Biochemist: The target is a cytochrome c domain-containing protein from Gammaproteobacteria: MIEGIEMKKYIGLLAVASMAVMNTAQAAGNIETGRALSTQCSFCHGTYGMSSSEQFPNIAGQKESYLVTQLKKYKSGDRADVTMAAIVGPLNDQNIEDLAAYFAANSTVASYDFATETLLIPYLGIGDSMFQVELKLSSPDPLTFTVSGVQER

The starting antibody Fv is: VH: QVQLVQSGAEVKKPGSSVKVSCKASGGTISGYLISWVRQAPGQGLEWMGGIFPLAGIKNYAQKFQGRVTITADESTSTAYMELSSLRSEDTAVYYCARYNLFLLLDDPPVVWGQGTMVTVSS VL: QSVLTQPPSVSGAPGQRVTISCTGGNSYIGLGDELHWYQQLPGAAPKLLIYGNDQRASGVPDRFSGSQSGTSASLAITGLQADDEADYYCQSLDLDTRRLFFGGGTQLTVL

A model of the two together, with the target as the first chain:
């Protein structure tokens, strides 16, 4: 009896929270669409957002919300730059979110996932090639890892 | 709708220079890559260099580095290619092409000029 | 990636299918680069057929198609017509060096 009442109360709270999230959810950036749109950005900022020129900063791995905010500011003129304003001018809000998702996903920073016990190295240069390398924790003491994935980028 | 109109044919002597113009009629050049490509008689297409005026970027093929100068006048929507120290092997048709790098737009992906014959003979 | 290799010539009879290959010298063709295909009729400027590896330019019949796998790309022409007799070029753009590369061209003969 009592368990049934408490379960309905919690189910109701979860349903309200789910609807609130869905009601406030905007279309998230699509990484594949962002990649398809990225050519003109990459012409200056480099493949994957890794610039080879001192004139143009890296944008790979930048925070997604920061990229969205800055692209919108270039488009509105709140951040002044004639070149970036012209580049972002034709973009709609969904394009900006897609591009931001793509470039943010191209992180250069190694990260550790405690749940899977894996270290991800997103960009490892070997000669003229770039690799994504995944290392699985094999022992915490002594600290040791084994290679669990390698993908050329 | 957009057309690239190039300057007329030229006959030049060895050691001189030639400057070919490429005007975008019905469009602009500022946000586009303008590429210069030549074709000697009976030969293939050979990239010479390009300019992206909006960001002030210029690139030259290594073969032409030091002899080619590519410029743009955004106010007239005109790109220029100048080739110096001409030799007989520089006899070719010279093309400009406008590349739309942002293919989301409805603009054509590539537009070619009609070509400019440059003949280098003594 | 600085060299794009095409066969010097290919031939086919009317109504047949032909393919023209374009092979890069390294693995960089697929690393964000775009491949274009051009048709050049005698005495004319090049005409865009295929952009972005497999997208047909406006007004190009669907019997022209492009594909890419690894460091190799292919232009396929089905239902060959006499008017298809031309030179065909592939072209890549290297986004990091901002250089364009043309294949050596392929002469298509329709027998």
């Amino acid at each position: 009896m009592i368990e049934g009442i408490e379960m309905k109360k919690y189910i109701g709270l979860l349903a309200v929270a789910s609807m609130a999230v869905m009601n406030t959810a905007q279309a998230a950036g699509n990484i594949e669409t962002g990649r398809a749109l990225s050519t003109q950005c990459s012409f200056c900022h480099g493949t994957y957002g890794m610039s080879s020129s001192e004139q143009f900063p890296n944008i790979a791995g930048q925070k997604e919300s920061y990229l969205v905010t800055q692209l919108k500011k270039y488009k509105s003129g709140d951040r002044a730059d004639v070149t970036m304003a012209a580049i972002v001018g034709p973009l709609n809000d969904q394009n900006i979110e897609d591009l931001a998702a793509y470039f943010a996903a191209n992180s250069t920073v190694a990260s550790y996932d405690f749940a899977t016990e894996t270290l991800l190295i997103p960009y490892l240069g070997i000669g003229d090639s770039m690799f994504q390398v995944e290392l699985k924790l094999s022992s915490p003491d002594p600290l040791t890892f084994t290679v669990s994935g390698v993908q050329e980028r | 709708q957009v057309q690239l109109v190039q300057s007329g044919a030229e006959v030049k002597k060895p050691g001189s220079s030639v400057k070919v113009s490429c005007k975008a009629s019905g469009g602009t050049i500022s946000g586009y890559l303008i590429s210069w490509v030549r074709q000697a008689p009976g030969q293939g297409l050979e990239w010479m260099g390009g300019i992206f005026p909006l960001a002030g970027i210029k690139n030259y093929a290594q073969k032409f580095q030091g002899r080619v100068t590519i410029t743009a006048d955004e106010s007239t929507s005109t790109a220029y290619m100048e080739l110096s120290s001409l030799r007989s092997e520089d006899t070719a048709v010279y093309y400009c092409a406008r590349y739309n790098l942002f293919l989301l737009l409805d603009d054509p992906p590539v537009v070619w000029g009609q070509g400019t014959m440059v003949t280098v003979s003594s | 990636q600085s060299v794009l290799t095409q066969p010097p010539s290919v031939s086919g009879a009317p109504g047949q299918r032909v393919t023209i290959s374009c092979t890069g010298g390294n693995s960089y063709i697929g690393l964000g680069d775009e491949l274009h295909w051009y048709q050049q009729l005698p005495g004319a400027a090049p005409k865009l057929l295929i952009y972005g590896n497999d997208q047909r330019a406006s007004g190009v019949p669907d019997r022209f198609s492009g594909s890419q796998s690894g460091t190799s790309a292919s232009l396929a022409i089905t239902g060959l017509q006499a008017d298809d007799e031309a030179d065909y070029y592939c072209q890549s753009l290297d986004l990091d060096t901002r250089r364009l590369f043309f294949g050596g061209g392929t002469q298509l003969t329709v027998l």

Where do they meet?

Structural biologist: Mainly on target helices around L37 to C44 and T83 to I87, plus F56. H: and L: mark the antibody's heavy and light chains, each numbered sequentially; unprefixed residues are the target's. All structures and outcomes here are predictions, untested by experiment.

Biochemist: Take H:L103->Y + L:E34->D. H:L103, in CDR-H3, has no stable contact, and L:E34, in CDR-L1, grazes T39. What happens to the interaction?

Structural biologist: It is predicted to tighten greatly, making this the working design. H:Y103 packs against T39, while L:D34 still grazes it. H:F52 also gains Q40 and I87. The longer aromatic side chain may bridge a gap, though both mutations could contribute.

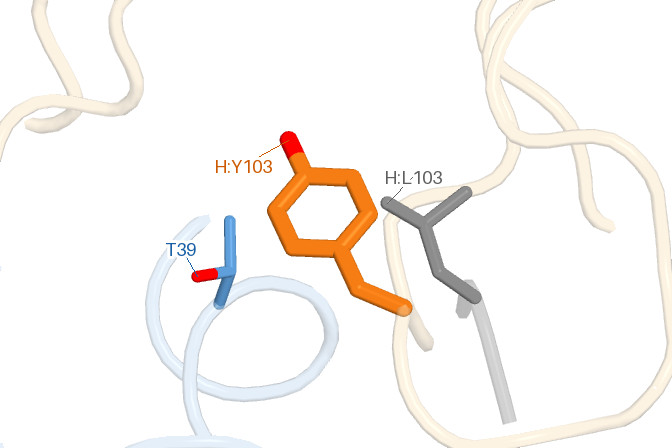
H:L103->Y beside T39, with the old side chain gray, the new orange and the target blue. Each close-up shows one of several predicted models, with close polar atoms joined by dashes; some don't hold up in repeat predictions, and the text doesn't count them.

Biochemist: H:Y103->L + L:L31->Y changes residues resting on T39 and R153, respectively. How does it compare with the working design?

Structural biologist: It probably underperforms, so we keep neither. Both new residues lack stable contacts, and H:G31 loses its hydrogen bond to Q40. That fits a useful H:Y103 without isolating it.

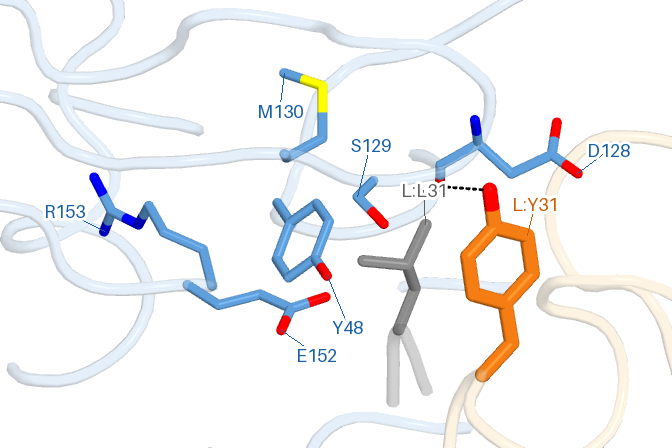
L:L31->Y with Y48, D128 and R153.

Biochemist: L:S27 brushes D128, and L:L93, in CDR-L3, lies against F43. Is L:S27->I + L:L93->Y a downgrade?

Structural biologist: Yes, a large predicted downgrade. L:I27 makes no lasting contact. L:Y93 still meets F43, but the H:Y103 contact with T39 and the L:L95 contact with S42 disappear. The bulkier ring may displace its neighbours.

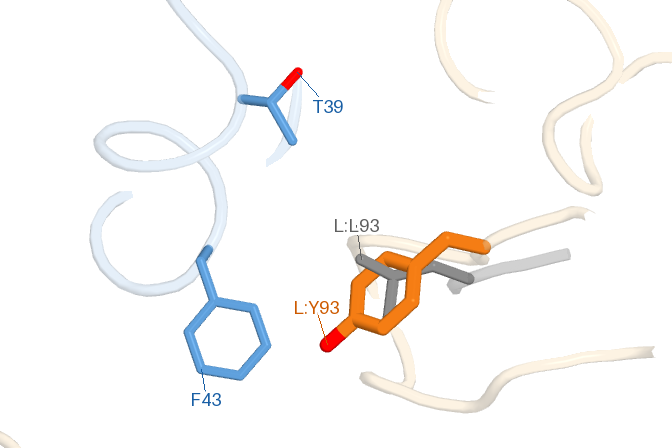
L:L93->Y with T39 and F43.

Biochemist: H:F52, in CDR-H2, covers Q40, F43 and I87; H:L105 skims L37, P90, L91 and N95. Does H:F52->A + H:L105->Y improve binding?

Structural biologist: No, predicted binding is far worse. The pose shifts, H:A52 retains only F43, and H:Y105 finds no stable partner. Alanine may leave too little hydrophobic bulk, but the tyrosine could also be responsible.

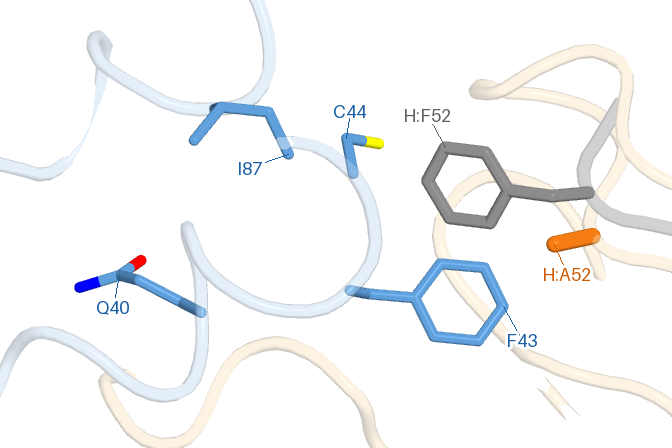
H:F52->A with Q40, F43 and I87.

Biochemist: The backbone of H:G31, in CDR-H1, hydrogen-bonds to Q40, and H:I57 packs against F43 and F56. Does the antibody bind better with H:G31->S + H:I57->G?

Structural biologist: No, much worse in the prediction, with no reliable pose to inspect. Glycine removes the side chain covering those aromatic rings, a plausible cost, though serine's share is unknown.

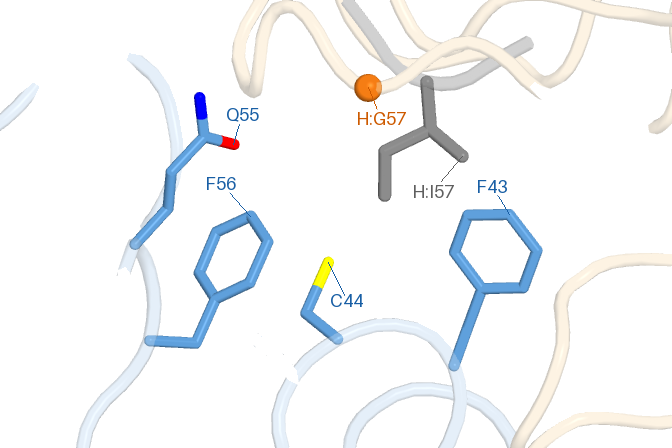
H:I57->G with F43 and F56.

Biochemist: H:A55 lightly touches C44, F56 and T83, while H:L101 sits on T39, Q40 and F43. Does H:A55->Y + H:L101->Y give the target a stronger partner?

Structural biologist: No, a far weaker one is expected, and its placement is uncertain. Either site may lack room for tyrosine.

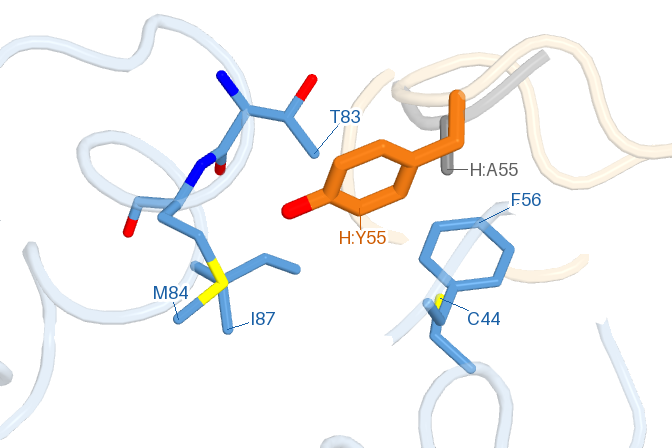
H:A55->Y overlaid on the working design's pose, with C44, F56 and T83.

Biochemist: H:L54->E + H:L101->A alters that same leucine and another, which contacts T83, A86 and I87 and hydrogen-bonds to T83 through its backbone. What is the effect?

Structural biologist: The predicted interaction loosens sharply, leaving no dependable pose. Glutamate brings charge to a largely nonpolar patch, and alanine shortens the side chain beside F43; either could hurt.

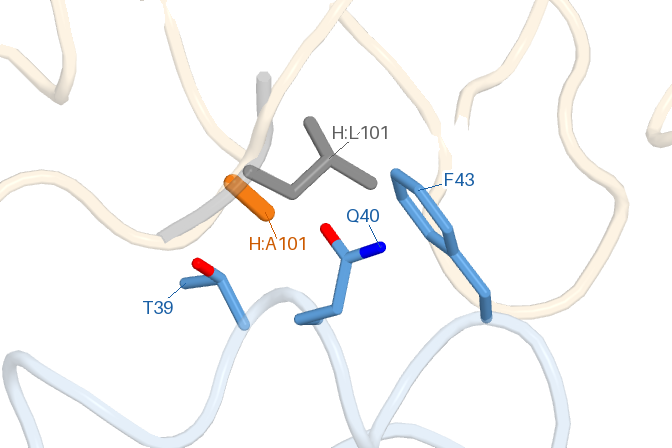
H:L101->A with T39, Q40 and F43.

Biochemist: H:L104 rests on A36 and L37. L:R98 packs against F43 and hydrogen-bonds to the backbone of F43 and C44. How does H:L104->Y + L:R98->Y compare?

Structural biologist: It probably underperforms by a wide margin, and the pose is unresolved. Tyrosine cannot reproduce arginine's array of hydrogen-bond donors, which may matter, although crowding by H:Y104 is also possible.

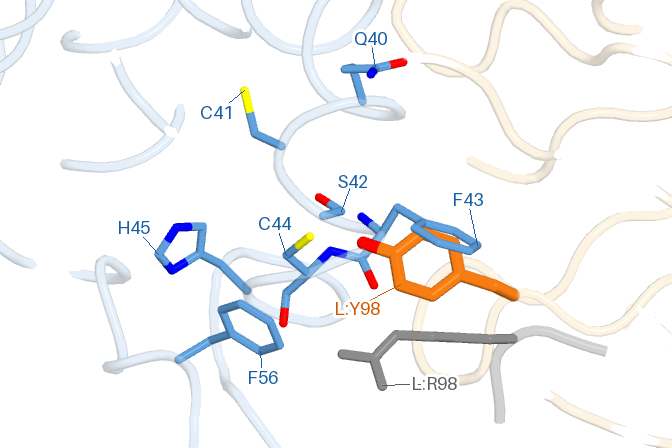
L:R98->Y overlaid on the working design's pose, with F43 and C44.

Biochemist: H:L105 only skims the patch around P90, and L:G30 brushes E152 and R153. Is H:L105->Y + L:G30->A a step down?

Structural biologist: Yes, a steep one in the prediction. Neither replacement holds a contact, and packing on A36, T39 and Q40 is lost at other positions. Both variants carrying H:Y105 fare badly, suggesting it disturbs CDR-H3, though it never appears alone.

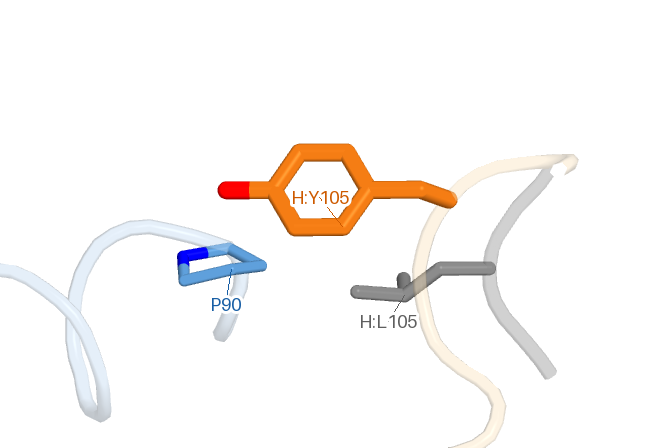
H:L105->Y near P90, with the earlier binder overlaid on the new pose.

Biochemist: L:L31 contacts R153, and L:L95 contacts S42 and F43. Does L:L31->M + L:L95->Q improve binding?

Structural biologist: No, it is computed to be roughly neutral, so the working design stands. L:M31 grazes T47, Y48 and R153. L:Q95 gives up F43 but packs on T39 and S42 and hydrogen-bonds to T47, while H:Y103 loses T39. Gains and losses may cancel.

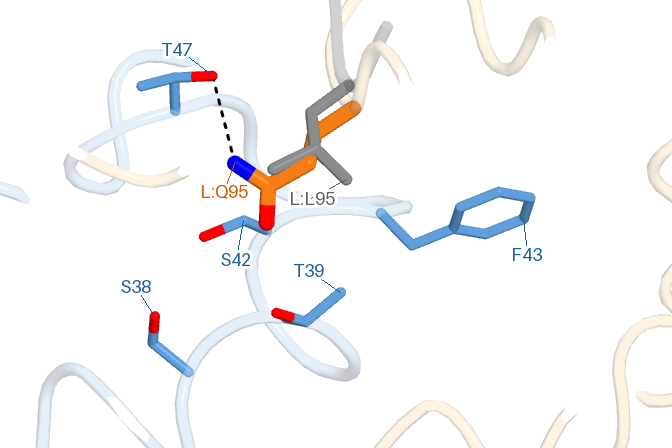
L:L95->Q with T39, S42, F43 and T47.

Biochemist: H:G31->P + L:L93->N changes the residue bonded to Q40 and a leucine against F43. Is binding better?

Structural biologist: No, it is predicted to be far worse, without a trustworthy pose. Proline restricts the backbone and lacks an amide hydrogen, while asparagine puts a polar group beside F43. Either might explain it.

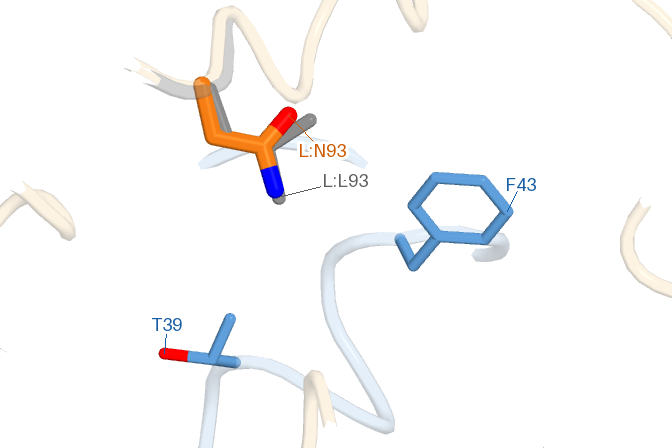
L:L93->N overlaid on the working design's pose, with T39 and F43.

Biochemist: H:A55 grazes C44, F56 and T83, H:L104 rests on A36 and L37, and L:Y28 has no stable contact. Does H:A55->P + H:L104->G + L:Y28->K make a stronger partner?

Structural biologist: Yes, stronger by prediction, and it becomes the working design. H:P55 packs against F56 and T83, and L:K28 hydrogen-bonds to the D128 backbone. H:G104 has no stable contact, but H:F102 gains L37 and H:Y103 forms a backbone hydrogen bond with A36. H:L54 loses A86, I87 and its bond to T83. Compact proline may fit where tyrosine would not, and glycine may let CDR-H3 settle closer, but their contributions cannot be separated.

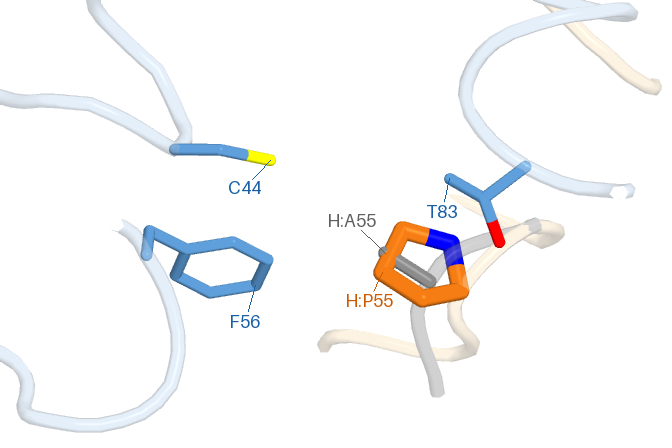
H:A55->P with C44, F56 and T83.

Biochemist: H:G31 still bonds to Q40, and H:F52 covers Q40, F43 and I87. What does H:G31->T + H:F52->M do?

Structural biologist: It tightens the modelled interaction, and both mutations join the working design. H:T31 keeps the backbone bond and adds packing on A86 and I87, while H:M52 retains just F43. Threonine's methyl group, which serine lacks, may take over the nonpolar surface, with methionine supplying more bulk than alanine.

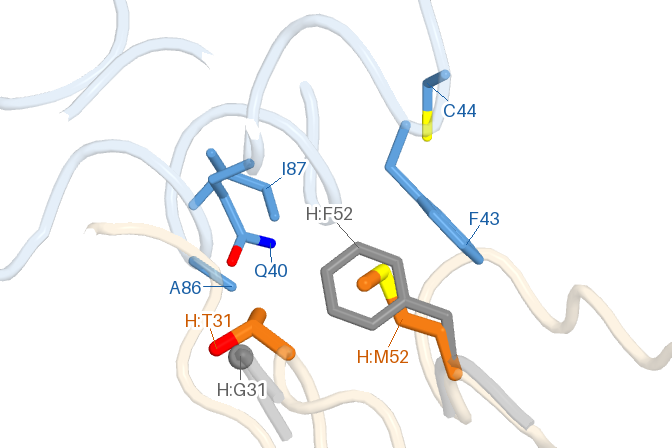
H:G31->T + H:F52->M with Q40, F43, A86 and I87.

Biochemist: H:F102 spans L37, Q40, I87 and L91, while L:D96 just brushes T47. How does H:F102->V + L:D96->Y compare?

Structural biologist: It probably falls far short. H:V102 keeps only Q40, and H:L101 loses a hydrogen bond to that residue. L:Y96 reaches S52 and D128, apparently without compensating. Valine seems too short for the hydrophobic patch.

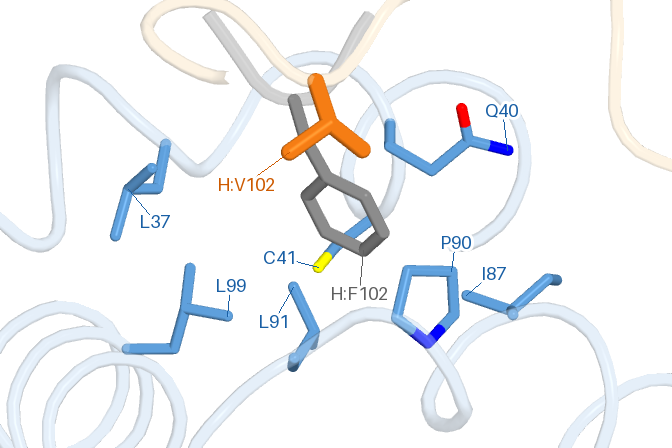
H:F102->V with L37, Q40, I87 and L91.

Biochemist: H:L101 packs on T39, Q40 and F43, with backbone hydrogen bonds to Q40. L:L31 grazes Y48, and L:G32 has no stable contact. Is H:L101->M + L:L31->P + L:G32->A a downgrade?

Structural biologist: No, essentially a lateral move in the prediction, so it is not adopted. H:M101 preserves leucine's contacts, probably because it is similarly sized and nonpolar. L:P31 gains a backbone hydrogen bond to R35 and L:A32 packs against Y48, with no evident net benefit.

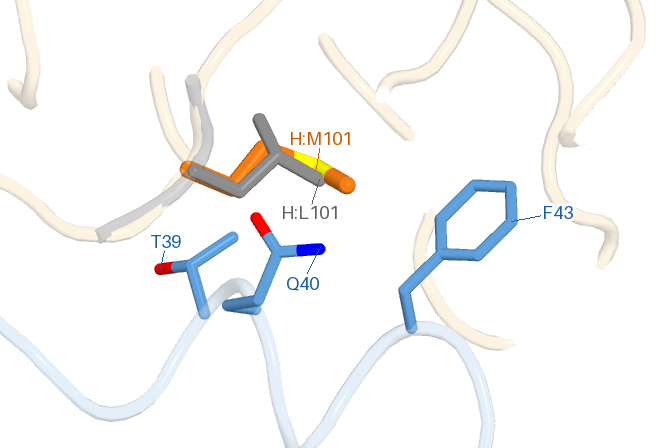
H:L101->M with T39, Q40 and F43.

Biochemist: Which design comes out best overall?

Structural biologist: The one carrying H:G31->T + H:F52->M + H:A55->P + H:L103->Y + H:L104->G + L:Y28->K + L:E34->D, predicted to bind far better than the start: VH: QVQLVQSGAEVKKPGSSVKVSCKASGGTISTYLISWVRQAPGQGLEWMGGIMPLPGIKNYAQKFQGRVTITADESTSTAYMELSSLRSEDTAVYYCARYNLFYGLDDPPVVWGQGTMVTVSS VL: QSVLTQPPSVSGAPGQRVTISCTGGNSKIGLGDDLHWYQQLPGAAPKLLIYGNDQRASGVPDRFSGSQSGTSASLAITGLQADDEADYYCQSLDLDTRRLFFGGGTQLTVL

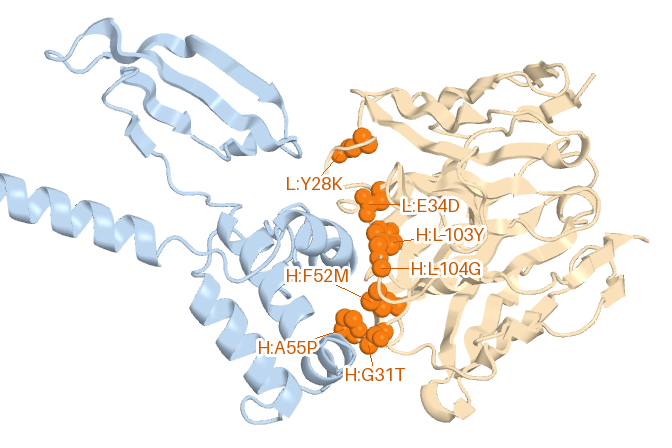
The final complex, with the target pale blue, the antibody pale orange and the mutated side chains as orange spheres.

Biochemist: What does this target want from a binder?

Structural biologist: The predictions favor surrounding F43 with medium-sized hydrophobic side chains: H:L33, H:M52, H:I57, L:L93 and leucine or methionine at H:101. They favor L:R98 bonding to the F43 and C44 backbone, and antibody backbone bonds to Q40 and A36. Aromatics suit H:102, over L37, I87 and L91, and H:103, against T39. Compact residues suit H:31, beside A86 and I87, and H:55, beside F56, while H:104 can do without a side chain.

Since the mutations come in groups, individual blame is tentative. Still, the predictions argue against stripping bulk from H:52, H:57, H:101 or H:102, putting glutamate at H:54, asparagine at L:93 or proline at H:31, and introducing tyrosine at H:55, H:101, H:104, H:105, L:93 or L:98.